# Substitutions at a nanobody interface

A tryptophan in a target loop, met by several nanobody side chains, is the landmark of this site. The target is a pyridoxamine 5'-phosphate oxidase putative domain-containing protein from the Terrabacteria group.

Target sequence: MLEKSTTLTKGLLEIMPDPQPVTIVSVEGNPAHVVNTWSDSVQVIDDQTFLIPAAGMRSIEADVQKKSSPLTIAFGSKKFAGTDGMGRGYHVHATGEFLASGEYFDQMKANFPWLREVLVVHVTDVEQKI

Starting nanobody (VHH): QWQLVESGGGLVQAGGSLRLSCTASGFTFSSYNTGWYRQTAGNEREWVAQILAGGSAHYADSVKGRFTISRDNAKNTVYLQMNSLKPEDTAVYYCTANVWIRGTLKPLIYWGQGTPVTVSS

Computed backbone of the complex, before any changes:
Amino acid sequence: MLEKSTTLTKGLLEIMPDPQPVTIVSVEGNPAHVVNTWSDSVQVIDDQTFLIPAAGMRSIEADVQKKSSPLTIAFGSKKFAGTDGMGRGYHVHATGEFLASGEYFDQMKANFPWLREVLVVHVTDVEQKI
Amino acid sequence: QWQLVESGGGLVQAGGSLRLSCTASGFTFSSYNTGWYRQTAGNEREWVAQILAGGSAHYADSVKGRFTISRDNAKNTVYLQMNSLKPEDTAVYYCTANVWIRGTLKPLIYWGQGTPVTVSS
């Protein structure tokens, strides 16, 4: 049974430490704006919030900042069983905000001294796709 | 008790190379991000490099292309290969290990005692 939730699921949390590419999509561009990060950089705060250290991501930042664009974020790993064999994957729908200061920024900067800003991801829903 | 122990520092001529090592005891490196800072007298510690638990590496602009960070989880050890050394790389180098614990606002950060590096003209 594929998971659907309004919060981060146990199955998604299990795969996040595996350092796979994470794809972040905003539809404001033509073509759509797409950026990538690594799953092991994601810092979970609670069941609906995670932080991503951003070195770049300026296209997504502009979309979020100017238009409040929603984000789709894809996670996956072939190291974990999905619903039909090896390979588990999720789409996370979310809103975001970028921080250049404040408590989240200071704490993330201490943990990831290379970051420029912090992308705060506010989860709307989580869909298991495989 | 846990600790981080740096080694490999010393005196080297400009243009030379050194390899720093940092070994953890009392805890397992594999779930931690690890890295290096450096400090000269009278200044705050400056971040140099970090390698994440998953293996992705990041560098300060001042060392990109000259320094390489790597890790060996089986040996609980992180390395900093420093090539093309310059007099301005002279500092005490500190190893770090850090992790974010879910449900807290503060990362857990451990520091080594430091290993001095001197780069002469």

All structures and outcomes here are a model's predictions, plausible but untested by experiment. Numbering runs sequentially along each chain, not by an antibody scheme. Every substitution is in the binder, and each variant is built from and compared with the best design so far.

## N98S and I109M

In CDR3, N98 hydrogen-bonds to the backbone and side chain of target N111, while I109 grazes target A110. What do serine and methionine do here?

Result: Predicted binding is about the same, and neither substitution is kept. S98 retains only the side-chain bond, suggesting that the backbone bond is dispensable in this setting. M109 stays peripheral.

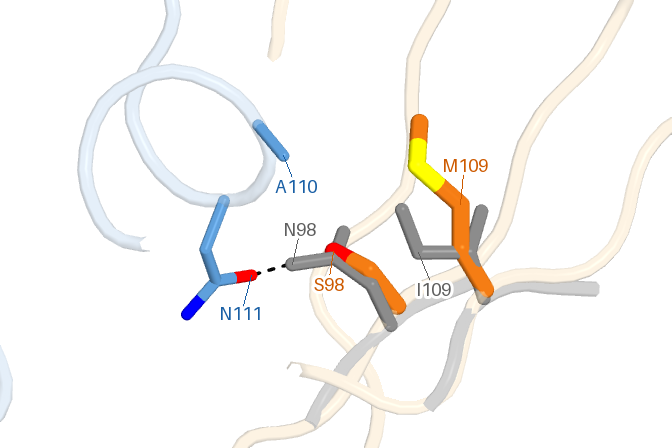
N98S and I109M appear beside target A110 and N111, with old side chains gray, new ones orange and target residues blue. Dashes in these pictures mark polar contacts in a single prediction; only those that persist from model to model count as bonds in the text.

## Q50N and K106Q

Q50 in CDR2 rests against target W114 and hydrogen-bonds to it and to the target's N111 backbone. K106 in CDR3 brushes target Q107. How do asparagine at 50 and glutamine at 106 fare?

Result: The variant is predicted to bind far worse, with no reliable placement on the target. The shorter amide may fall short of glutamine's partners, though K106Q could contribute.

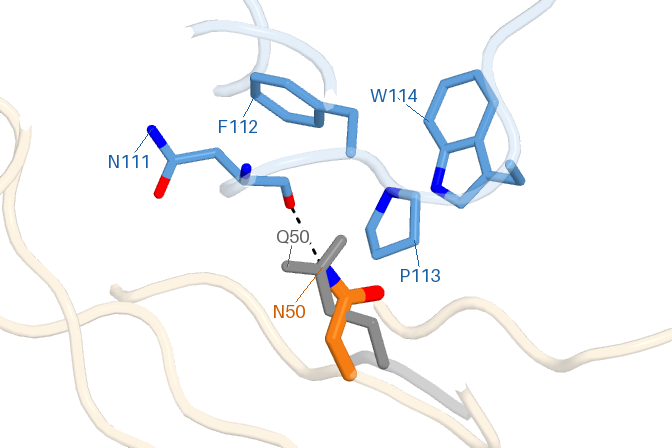
Q50N is shown with target N111, F112, P113 and W114.

## Q50F and I109Y

What if phenylalanine replaces Q50, the partner of target N111 and W114, and tyrosine replaces I109 near target A110?

Result: Modelled binding is much worse, and the binding geometry is uncertain. Phenylalanine cannot make glutamine's hydrogen bonds, a possible cause that this pair does not isolate.

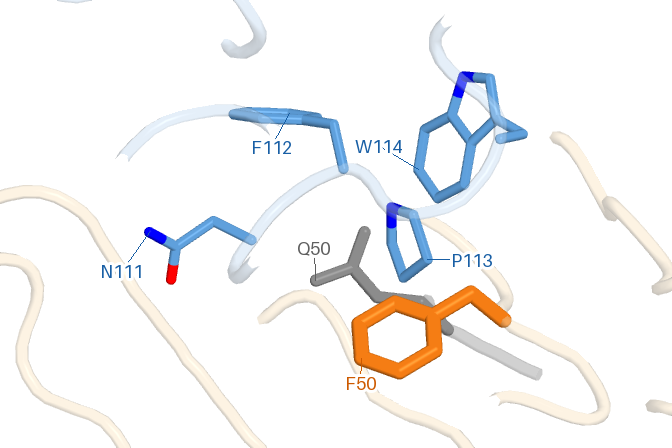
Q50F is drawn beside target N111 through W114.

## A53K and N98R

A53 in CDR2 scarcely reaches target D40, and N98 bonds to target N111. What happens when both become positively charged?

Result: This pair is predicted to bind far worse, and no dependable complex emerges. Arginine may be too large for a position that accepts asparagine or serine, but the lysine's part is unknown.

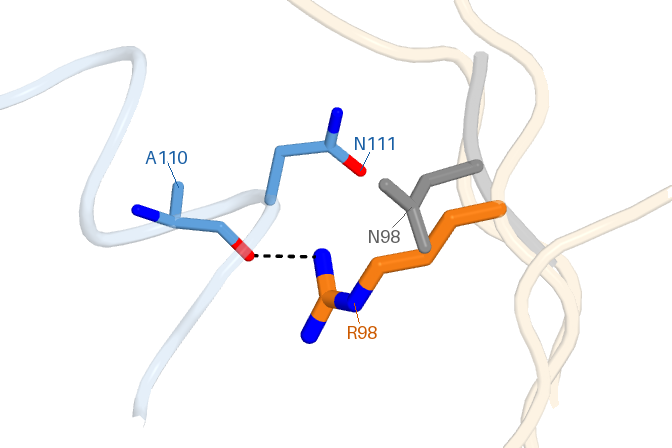
N98R appears with target A110 and N111.

## A53R and K106N

A53 and K106 make only glancing contact with target D40 and Q107, respectively. What comes of arginine at 53 with asparagine at 106?

Result: The variant is predicted to bind better, and both substitutions carry forward. R53 lies against target P17 and hydrogen-bonds to its backbone, while N106 remains marginal. Arginine's reach to this loop is the likelier explanation, although it is not tested alone.

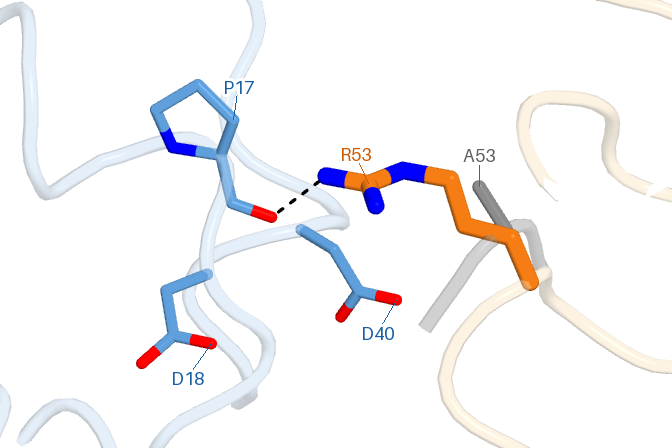
A53R is shown with target P17, D18 and D40.

## G54P

G54 in CDR2 hydrogen-bonds through its backbone to target D40. How does proline compare?

Result: Predicted binding is better, so G54P joins the best design so far. The backbone bond goes, but the ring nestles against target P19 and W38. Binder R53 gains contact with target P19 and a salt bridge to target D40, while binder L52 leaves target F112. Proline probably suits this nonpolar patch and may stiffen the loop.

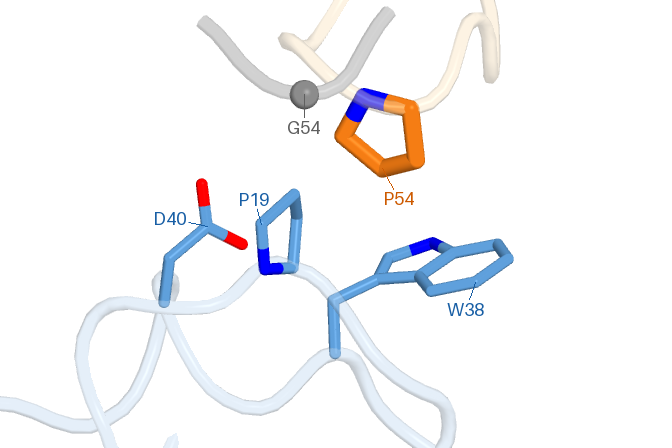
G54P is drawn with target P19, W38 and D40.

## P54G and L105D

P54 meets target P19 and W38, and L105 in CDR3 now sits among target Q43, I45, L51, Y104 and Q107. What follows from glycine at 54 and aspartate at 105?

Result: Computed binding is far worse. G54 only skims target W38, and D105 target Q107. Losing the ring and bringing a charge to a largely hydrophobic patch may both be costly.

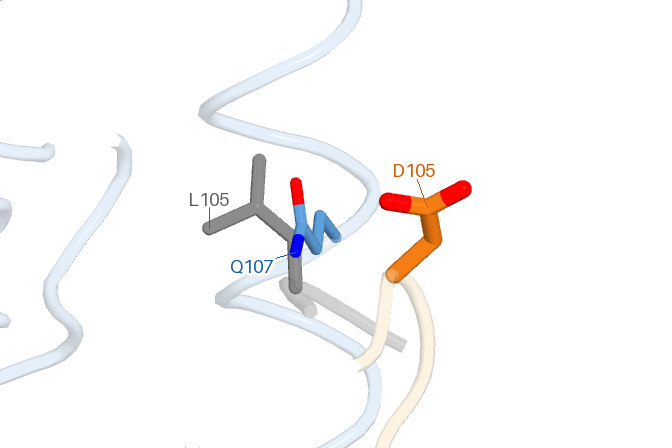
L105D appears near target Q107, with the old binder overlaid on the new pose.

## R102Y and P107Y

In CDR3, R102 bonds to the target's L13 backbone and touches its P17, while P107 rests on target A110 and N111. What is the effect of two tyrosines?

Result: The variant is predicted to bind worse. Y102 contacts target M16 and P17 without the hydrogen bond, Y107 hardly engages, and binder L105 loses target L51. The added aromatic surface apparently fails to repay those losses.

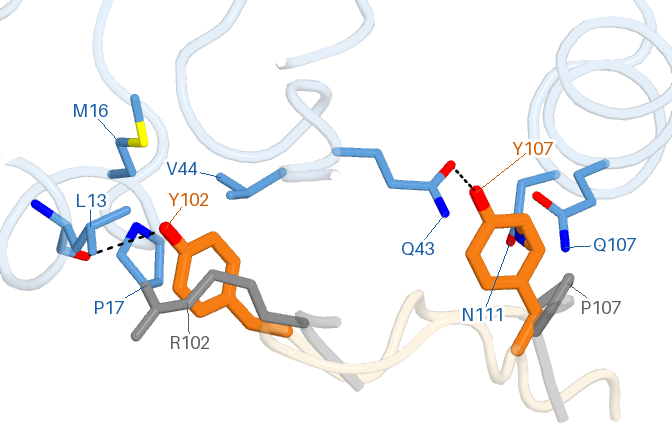
R102Y and P107Y are shown with target residues including L13, M16, P17, Q107 and N111.

## P54N and R102L

P54 lies on target P19 and W38, and R102 reaches target L13 and P17. How do asparagine and leucine, respectively, perform?

Result: They are predicted to bind much worse. N54 keeps only target W38, L102 finds no lasting partner, and binder R53 loses its bond to target P17 and its contact with P19. A looser hold on that target loop may be responsible.

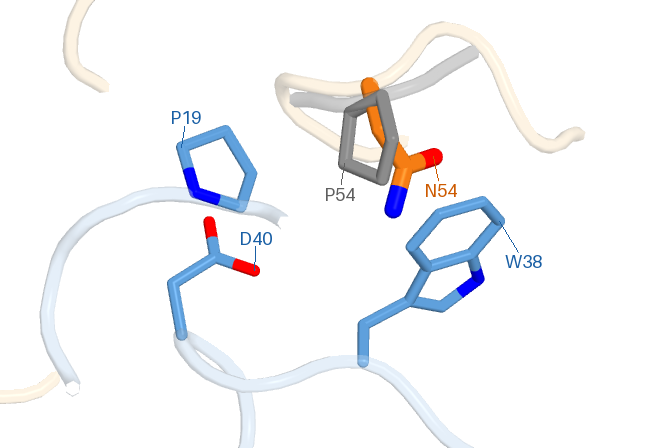
P54N is drawn beside target P19, W38 and D40.

## N33V

N33 in CDR1 only brushes target F112. What does valine change?

Result: Predicted binding becomes far worse. V33 makes no consistent target contact, and binder L105 loses target L51. These small changes do not explain so large a drop.

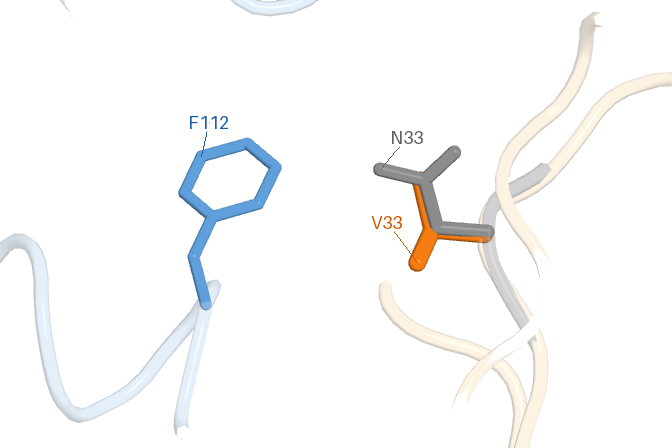
N33V appears next to target F112.

## Q50F and P54V

Q50 bonds to target N111 and W114, while P54 touches target P19 and W38. What if they become phenylalanine and valine?

Result: The model predicts far worse binding. F50 lies against target P113 and W114, and V54 keeps proline's partners. Glutamine's hydrogen bonds vanish, as does binder N98's bond to the target N111 backbone. Nonpolar contact seems a poor replacement for them, though valine may share the blame.

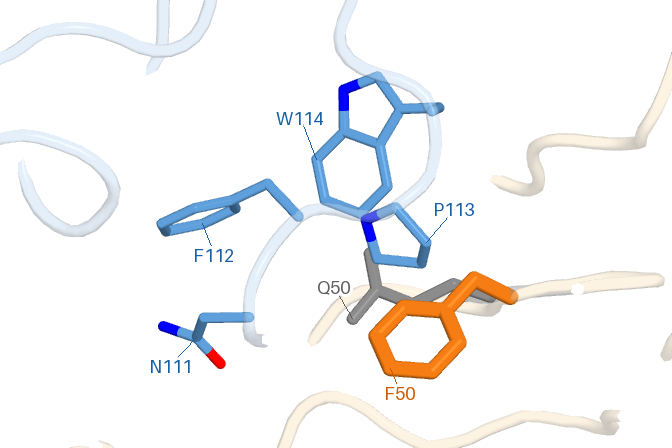
Q50F is shown among target N111, F112, P113 and W114.

## W100Q and N106K

W100 in CDR3 now touches and hydrogen-bonds to target Q43, and N106 grazes target Q107. How does glutamine at 100 fare with lysine back at 106?

Result: This variant is predicted to bind better and becomes the best design so far. Q100 hydrogen-bonds to target Q43 and N111, and K106 rests on target A110. A flexible amide may match those two target amides better than a bulky ring, but either substitution could supply the gain.

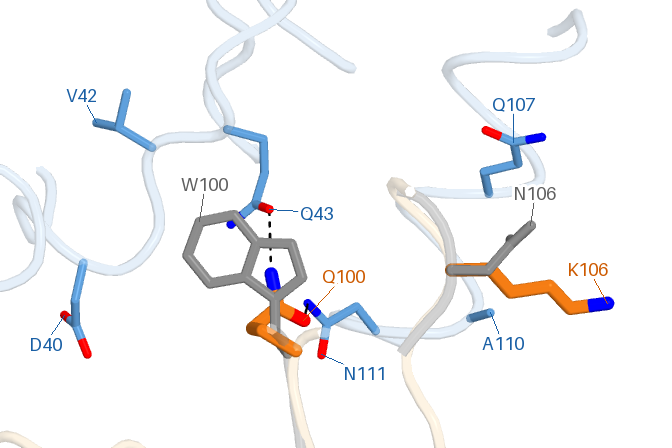
W100Q and N106K appear with target residues including Q43, Q107, A110 and N111.

## P54L and L105T

P54 covers target P19 and W38, and L105 occupies the patch around target I45, L51 and Y104. What do leucine at 54 and threonine at 105 bring?

Result: Binding is predicted to be far worse. Both keep the old partners, and new hydrogen bonds form, including to target D40, Q107 and N111. However, binder S56 loses target W38 and binder R53 loses target P19. CDR2 may be disturbed, but the contacts give no clear explanation.

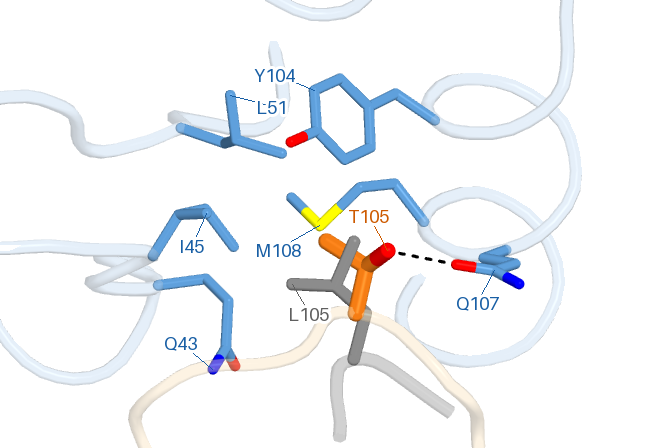
L105T is drawn among target Q43, I45, L51, Y104, Q107 and M108.

## L52Q and S56L

In CDR2, L52 lightly touches target W38, S41 and W114, while S56 sits against that W38 and hydrogen-bonds to it. What happens with glutamine at 52 and leucine at 56?

Result: Modelled binding is much worse. Q52 bonds to target S41 and meets target F112, while L56 touches target W38 without a hydrogen bond. Despite gains elsewhere, binder Q50, R53 and P54 lose interactions with target W114, P17 and P19, respectively, which suggests a shifted CDR2.

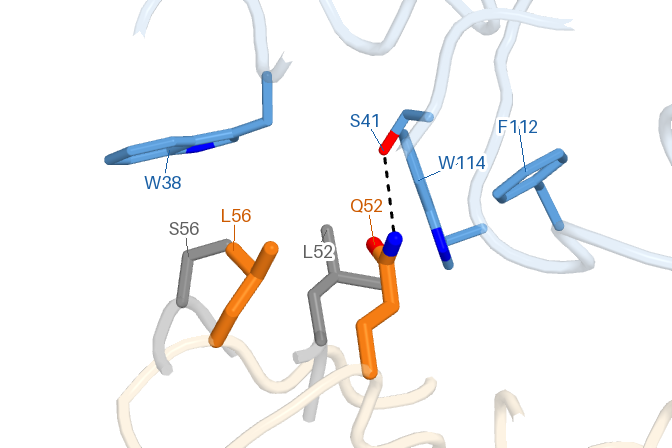
L52Q and S56L are shown with target W38, S41, F112 and W114.

## N98S and Q100T

N98 and Q100 both bond to target N111, and Q100 also to target Q43. How do the shorter serine and threonine compare?

Result: The pair is predicted to bind worse. Both still bond to the side chain of target N111, but the bonds to its backbone and to target Q43 disappear. Since N98S appeared tolerated earlier, threonine's shorter reach is the likelier cause, though it is not isolated.

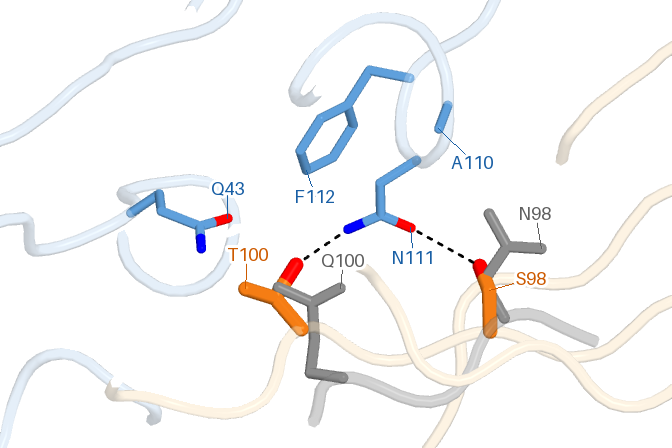
Q100T and N98S appear beside target Q43, A110, N111 and F112.

## Q50H

Q50 links the target's N111 backbone and W114. What does histidine alone do there?

Result: It is predicted to bind far worse, with no trustworthy bound arrangement. Histidine and asparagine can both hydrogen-bond, so glutamine's length and geometry probably matter as well as its polarity.

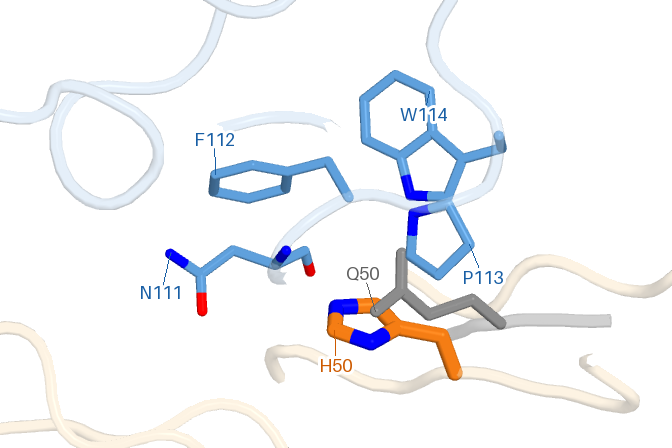
Q50H is drawn with target N111 through W114.

## A53R, G54P and W100Q together

The best design overall carries these three substitutions, with lysine restored at 106, and is predicted to bind far better than the start, through a confidently modelled interface.

Final sequence: QWQLVESGGGLVQAGGSLRLSCTASGFTFSSYNTGWYRQTAGNEREWVAQILRPGSAHYADSVKGRFTISRDNAKNTVYLQMNSLKPEDTAVYYCTANVQIRGTLKPLIYWGQGTPVTVSS

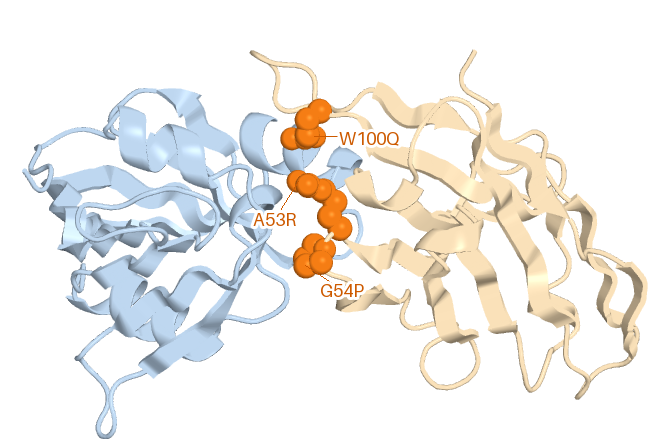
The whole complex shows the target in pale blue, the binder in pale orange and side chains that differ from the start as orange spheres.

## What does this target want from a binder?

The predictions favor glutamine at binder position 50, bonding to target N111 and W114, with binder W47 and H58 also against that tryptophan. Further along CDR2, they favor arginine at 53 for the target's P17 backbone and D40, proline at 54 for its P19 and W38, and a small hydrogen-bonding serine at 56.

In CDR3, the preferred design places amides at 98 and 100 toward target N111 and Q43, leucine at 105 on the hydrophobic patch, and K106 and P107 against target A110.

The clearest changes to avoid are replacing binder Q50 and making N33V. Paired substitutions also argue, less directly, against replacing binder P54 or R102, a bulky charge at 98, or a polar residue at 105. Additional contacts do not ensure better predicted binding, especially when existing CDR2 interactions are lost.